The target is a WYL domain-containing protein from Halalkalibacter.

Target sequence: MEILLKRSVNSALKLEMIYQANDGCISQRVITVRSYNEQHLIAYCHVRKQKRMFRRDSVLSLSKYDLRDSSRMVN

Starting nanobody, numbered sequentially along its chain: EVQLVESGGGLVQAGGSLRLFCAASGFSVSDYNMAWLRQAPGKRREWVALIARSGSLIYADSVKDRFTISRDNAKNTVSLQMNSLKPEDTAIYFCARLEFTDLALWGQGTQVTVSS

Co-folded model of the target and the binder:
Amino acid sequence: MEILLKRSVNSALKLEMIYQANDGCISQRVITVRSYNEQHLIAYCHVRKQKRMFRRDSVLSLSKYDLRDSSRMVN
Amino acid sequence: EVQLVESGGGLVQAGGSLRLFCAASGFSVSDYNMAWLRQAPGKRREWVALIARSGSLIYADSVKDRFTISRDNAKNTVSLQMNSLKPEDTAIYFCARLEFTDLALWGQGTQVTVSS
């Protein structure tokens, strides 16, 4: 996780995140990380077009976002 | 057309095992993040297990070490092996394909009932 967060802040790398909200609901998001610490991250959510703070302990999965894979998934 | 169909639910005694199946059509399960969720009577739907496109497996704490998610790309299915079942596992279980805009394409669900 740490390597991806650092790269996203430094180079605007888009990430695919699966996140569990306080109500227990999960969501899949495309984000660019603005800043982070040990407990939280602040990221721009590309689909919802807004910034949000996320709890790091509620991130279920984080990986590089690949536009080619997303185009094929829309098919 | 895109569909998810769950099966394998039923009545089982506490301590028993059950295997759920999710048959997908219209897309490949290996191309999406896939999940199992469940909803007990009077409660909110909760996620249970997740298999990421990368193959990573993630479980809710309440089912960790008892449930195993897997996928079979040749049959285009996602499965949930449930061991050491407890009455609190009683719920309708749903297979879901995660979406970026909102959660999710859902199946109709399959009932699992665990008697004490």

All structures and binding changes here are computed rather than measured.

## Mutant 1

What do Asn33Thr in the binder's CDR1 and Leu98Gln and Asp102Gln in CDR3 do?

Predicted binding is far weaker, so the starting design remains the template. There, Asn33 hydrogen-bonds to target Glu16 and Gln28, Leu98 rests against target Ile18, Ile26 and Gln28, and Asp102 pairs with target Arg48. The mutant cannot be placed reliably, but its substitutions could disturb all of these.

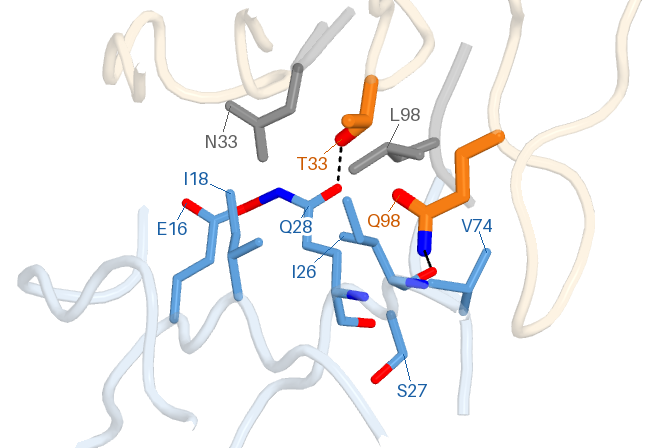
Leu98Gln and Asn33Thr near target Glu16, Ile18 and Gln28, with old side chains gray, new ones orange and target residues blue. In every panel, a dashed line is a polar contact in that particular model; the text counts only contacts that most of the models share.

## Mutant 2

How does CDR3 take Phe100Leu, Thr101Asp and Leu103Pro?

They are expected to hurt. Of the original residues, only Phe100 holds steady contacts, spanning target Glu16, Gln28, Arg29, Val30 and Tyr65. Leucine may cover less of that patch and proline may constrain the loop, though no dependable structure confirms either.

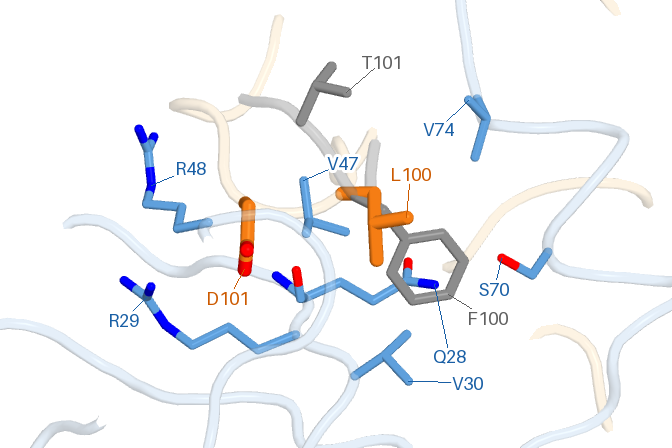
Phe100Leu and Thr101Asp near target Gln28, Arg29 and Val30.

## Mutant 3

What follows from Asn33Asp with Leu98Val?

The modelled interaction gets much weaker, and its geometry is uncertain. Aspartate would put negative charge where Asn33 bonds to the target's acidic Glu16, while the shorter valine may fall short of target Ile18 and Ile26.

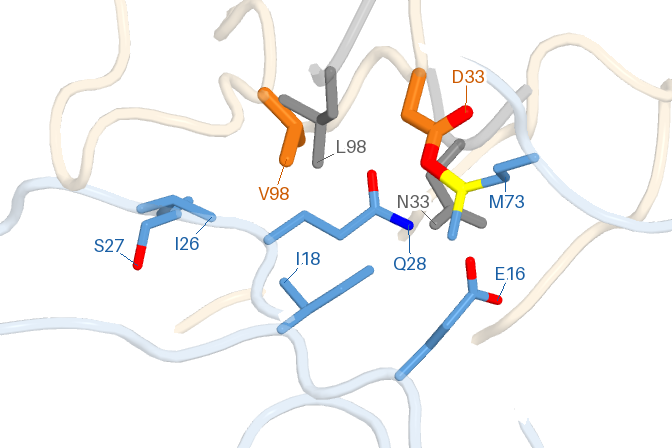
Leu98Val and Asn33Asp beside target Glu16, Ile18 and Ile26.

## Mutant 4

What about Leu98Tyr, Phe100Ser and Thr101Ile?

The set is predicted to be harmful. Its contacts are unresolved, but tyrosine may fit poorly against the target isoleucines that Leu98 meets, and serine offers little of Phe100's broad nonpolar surface.

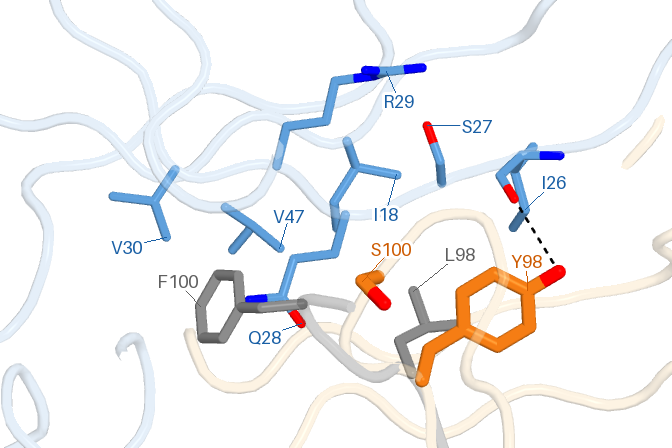
Phe100Ser and Leu98Tyr with target Ile18, Ile26 and Val30.

## Mutant 5

How does Tyr32Lys in CDR1 fare with Phe100Thr and Asp102Leu?

Predicted binding is about unchanged, and the template stays. Position 32 loses its contact with target Met73. Thr100 replaces broad ring packing with a hydrogen bond to target Gln28, and Leu102 trades the salt bridge to target Arg48 for packing against Arg29. These gains may offset the losses.

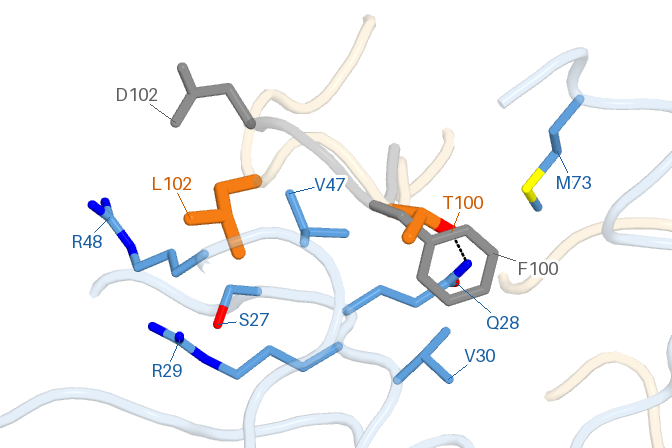
Phe100Thr and Asp102Leu near target Gln28, Arg29 and Arg48.

## Mutant 6

What happens with Asp31Phe in CDR1, Arg53His in CDR2 and Leu98Val?

They are expected to hurt badly, and no trustworthy arrangement emerges. Asp31 has no steady partner in the template, but Arg53 forms a salt bridge with target Glu16. Histidine, shorter and mostly neutral, probably cannot keep it, and valine may again reduce packing at 98.

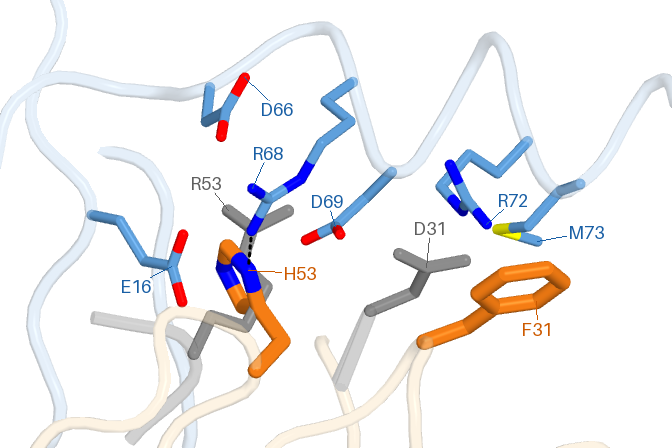
Arg53His and Asp31Phe near target Glu16, Asp69 and Arg72.

## Mutant 7

What do Thr101Gly, Asp102Arg and Ala104Trp do in CDR3?

They are predicted to be helpful, and this mutant becomes the template. Unlike alanine, Trp104 reaches target Ile26, which binder Leu98 releases. Position 101 still has no steady contact, and Arg102 turns a salt bridge into a like-charge encounter with target Arg48. The new hydrophobic packing, perhaps aided by glycine's flexibility, may outweigh that repulsion, but no substitution is tested alone.

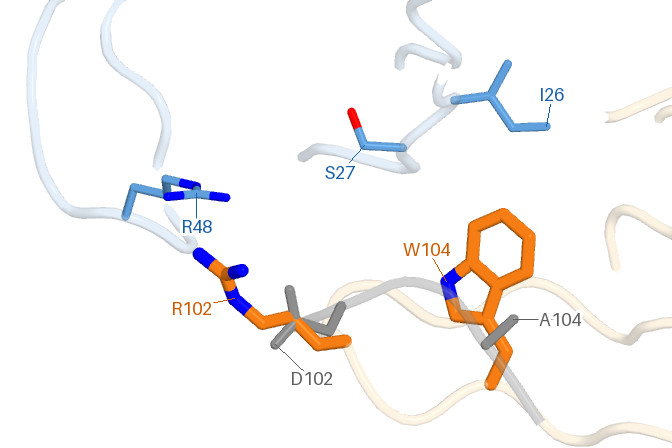
Asp102Arg and Ala104Trp with target Ile26, Ser27 and Arg48.

## Mutant 8

What if Phe100Ile accompanies the reversal Trp104Ala?

Predicted binding is much weaker, with no reliable placement. In the template, Trp104 covers target Ile26, and Phe100's patch extends to target Asp69 and Met73. Removing both rings plausibly costs too much contact surface.

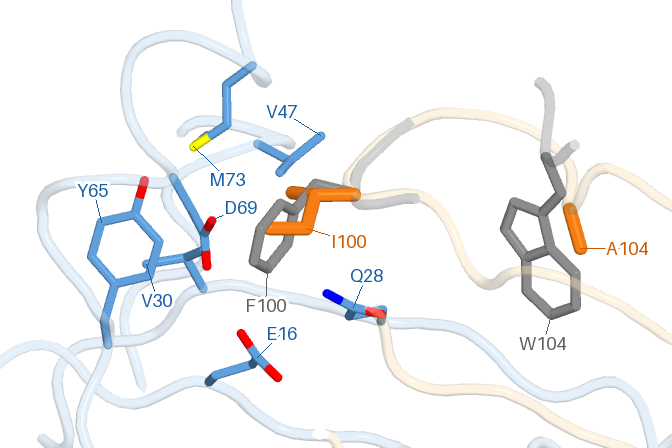
Phe100Ile and Trp104Ala with target Gln28, Val30 and Tyr65.

## Mutant 9

How does Ile58Leu in CDR2 combine with Phe100Thr?

The modelled interaction gets weaker. Leu58 keeps isoleucine's contact with target Leu60. Thr100 hydrogen-bonds to target Gln28 and meets Arg29 and Val30, but gives up Glu16, Tyr65, Asp69 and Met73. That loss may outweigh gains elsewhere: a salt bridge from framework Arg44 to target Asp23, and Trp104 against target Ser27.

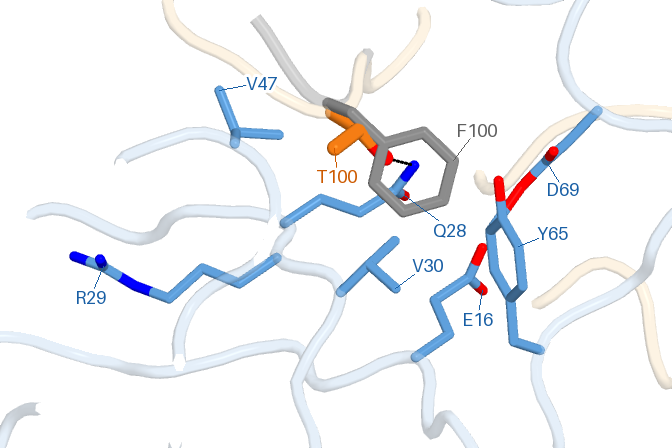
Phe100Thr among target Gln28, Arg29, Val30 and Tyr65.

## Mutant 10

What comes of Asp31Asn in CDR1 and Ala52Leu in CDR2?

Predicted binding is stronger, and both substitutions join the template. Position 31 only grazes target Arg72, before and after. Leu52 brushes target Ile18 as well as the Ser61 that alanine skims, and binder Leu50 gains contact with target Ile26. A snugger hydrophobic fit is possible, but these small changes do not clearly explain the gain.

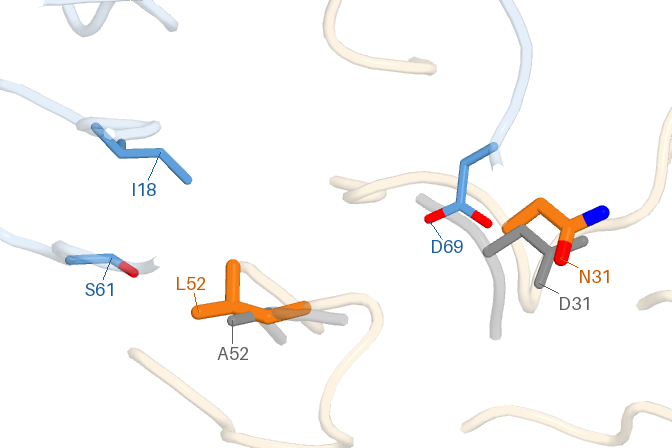
Asp31Asn and Ala52Leu near target Ile18, Ser61 and Asp69.

## Mutant 11

What is the effect of Tyr32Arg with Phe100Ala?

The pair is predicted to be very harmful. Tyr32 lies against target Arg72, whereas Arg32 merely skims target Asp69. Ala100 leaves phenylalanine's whole patch for target Val47 alone, and binder Asn33 loses target Ile18. New bonds from Gly101 to the target's Gln28 backbone and from Arg102 to target Asp23 apparently cannot replace the lost packing.

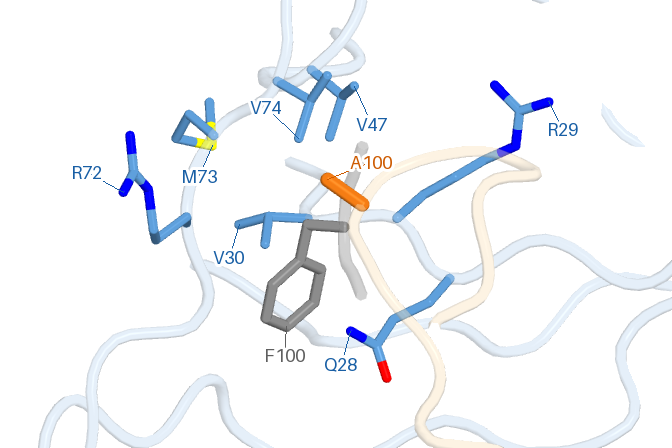
Phe100Ala near target Gln28, Val30 and Val47.

## Mutant 12

How do Ser28Ala in CDR1, Ile58Leu in CDR2 and Glu99Ala in CDR3 fare?

They are predicted to be harmless, but are not carried forward. Binder position 28 has no steady contact either way, position 99 stays peripheral, and Leu58 still meets target Leu60. Binder Asn33 and Leu98 lose their packing against target Ile18, perhaps balanced by Arg44 gaining a salt bridge to target Asp23.

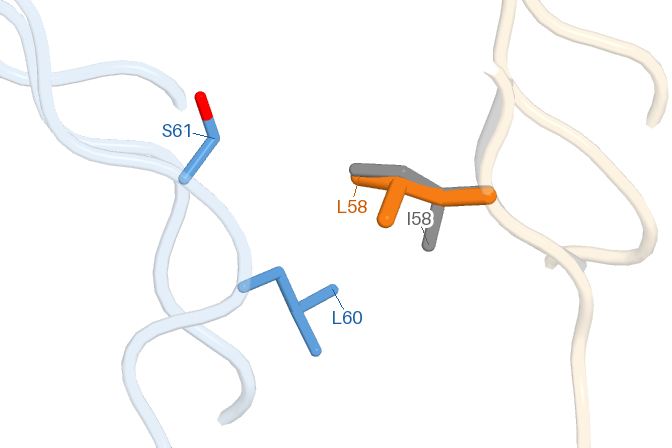
Ile58Leu beside target Leu60 and Ser61.

## Mutant 13

What if Ser28Ala and Glu99Ala come with Phe100Thr instead?

The modelled interaction holds about level, leaving the template as it is. The alanines replace residues with little or no contact. Thr100 covers less than phenylalanine, meeting target Arg29, Val30 and Val47, but hydrogen-bonds to Gln28. Binder Tyr32 loses target Arg72, while Arg44 pairs with target Asp23 and Arg102 no longer crowds target Arg48, so better electrostatics may compensate.

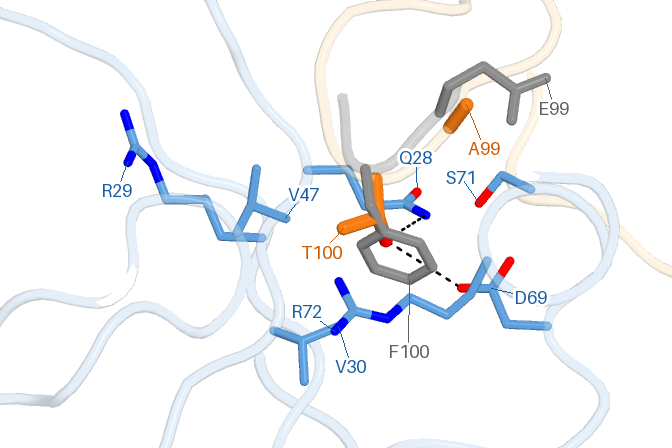
Phe100Thr and Glu99Ala near target Gln28, Val47 and Ser71.

## Mutant 14

And Glu99Ala with Phe100Thr, leaving binder Ser28 alone?

Predicted binding again stays about the same, and the template is kept. Ser28Ala therefore seems to matter little. Ala99 remains marginal, while Thr100 bonds to target Gln28 and retains Arg29, Val30 and Met73. Added hydrogen bonds, from framework Trp47 to target Gln20 and between the backbones of Gly101 and target Gln28, may make up for the missing ring.

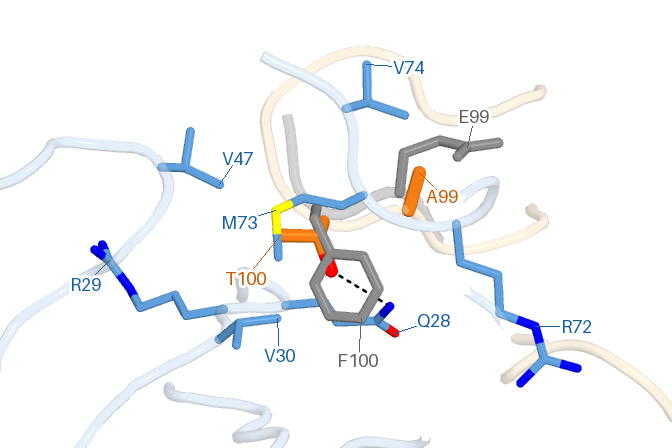
Phe100Thr and Glu99Ala near target Gln28, Arg72 and Met73.

## Mutant 15

How do Ile58Leu and Phe100Thr behave on the present template?

They are expected to hurt. Leu58 retains target Leu60, while Thr100 meets target Arg29, Val30 and Val47 without bonding to Gln28, although Gly101's backbone does. Each substitution is tolerated in other combinations, and the contacts do not settle why this pairing fares worse.

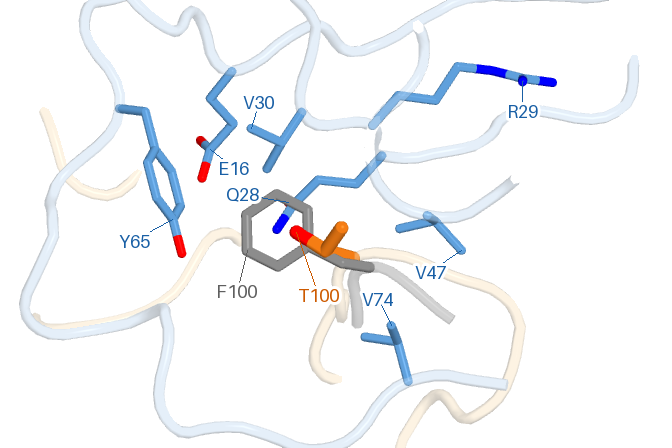
Phe100Thr with target Arg29, Val30 and Val47.

## Mutant 16

What do Leu52Phe, Phe100Tyr and Gly101Tyr bring?

The modelled interaction gets far weaker. Phe52 presses on target Ile18, Leu60 and Ser61, where leucine makes little contact. Tyr100 keeps only Val30 of the old target patch, moving toward Val47, Arg72 and Val74, and Tyr101 reaches target Arg29 and Arg48. The binder shifts, separating its Trp47, Leu50 and Arg53 from target Leu60, Ile26 and Asp69, respectively. The added bulk seems to win local contacts at the expense of overall fit.

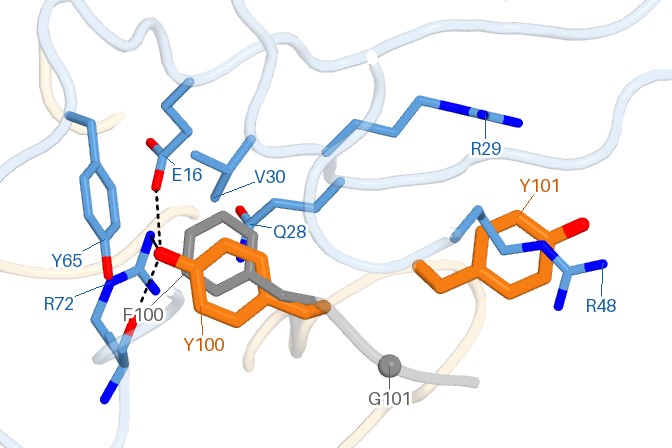
Phe100Tyr and Gly101Tyr near target Arg29, Val30, Arg48 and Arg72.

## Mutant 17

How does CDR2 take Leu50Tyr and Leu52Phe?

Predicted binding is far weaker, and the complex cannot be modelled with confidence. In the template, Leu50 sits against target Ile18 and Ile26, with Leu52 at the edge of that patch. Two larger, rigid rings may overcrowd it.

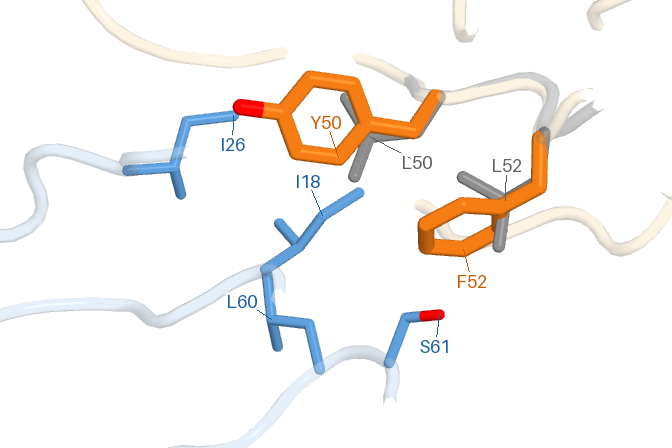
Leu50Tyr and Leu52Phe, laid onto the template's pose, with target Ile18, Ile26, Leu60 and Ser61.

## Mutant 18

What results from Ile58Gly with Arg102Leu?

They are expected to hurt greatly. Glycine loses Ile58's contact with target Leu60, and binder Trp47 and Leu50 lose target Gln20 and Ile26, respectively. Leu102 removes the like charge near target Arg48 but finds no steady partner. Loosened packing probably outweighs any electrostatic relief.

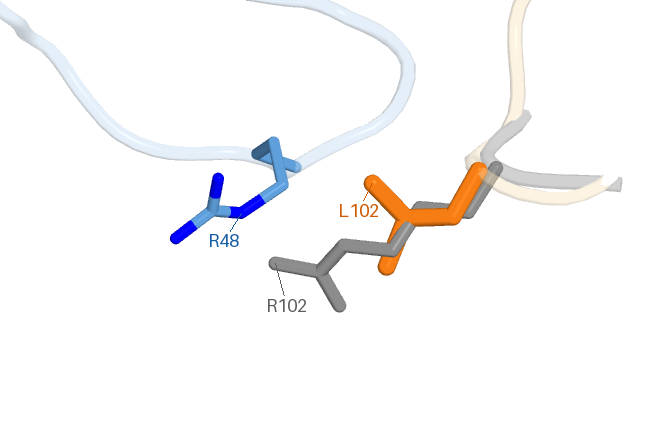
Arg102Leu beside target Arg48.

## What the target wants

The best design is mutant 10, which carries Asp31Asn, Ala52Leu, Thr101Gly, Asp102Arg and Ala104Trp. Its predicted binding is far stronger than the starting design's, and its interface is modelled with moderate confidence.

Final sequence: EVQLVESGGGLVQAGGSLRLFCAASGFSVSNYNMAWLRQAPGKRREWVALILRSGSLIYADSVKDRFTISRDNAKNTVSLQMNSLKPEDTAIYFCARLEFGRLWLWGQGTQVTVSS

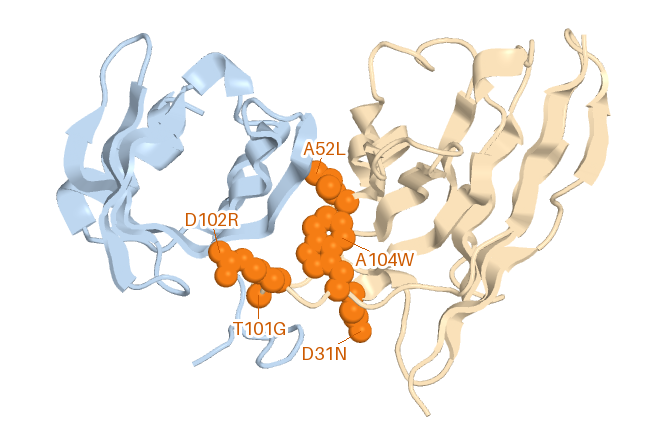
The final complex, with the target pale blue, the binder pale orange and side chains that differ from the start as orange spheres.

The predictions favor hydrophobic cover for the target's strand residues Ile18, Ile26 and Leu60, supplied by binder Trp47, Leu50, Ile58, Leu98 and Trp104, with Leu52 at the rim. Around these, they favor a neutral hydrogen-bonding Asn33 facing target Glu16 and Gln28, and a positive Arg53 facing target Glu16 and Asp69. At binder position 100, phenylalanine gives the broadest packing, around target Gln28 to Val30, and threonine keeps pace only in some combinations.

Binder positions 28 and 99 appear to accept alanine, and a salt bridge at 102 seems dispensable. The predictions disfavor combinations that add rings at 50 or 52, strip the side chain from 58, put alanine at 100, or replace Asn33, Arg53 or Leu98. Because every mutant carries several substitutions, these preferences for individual positions remain inferences.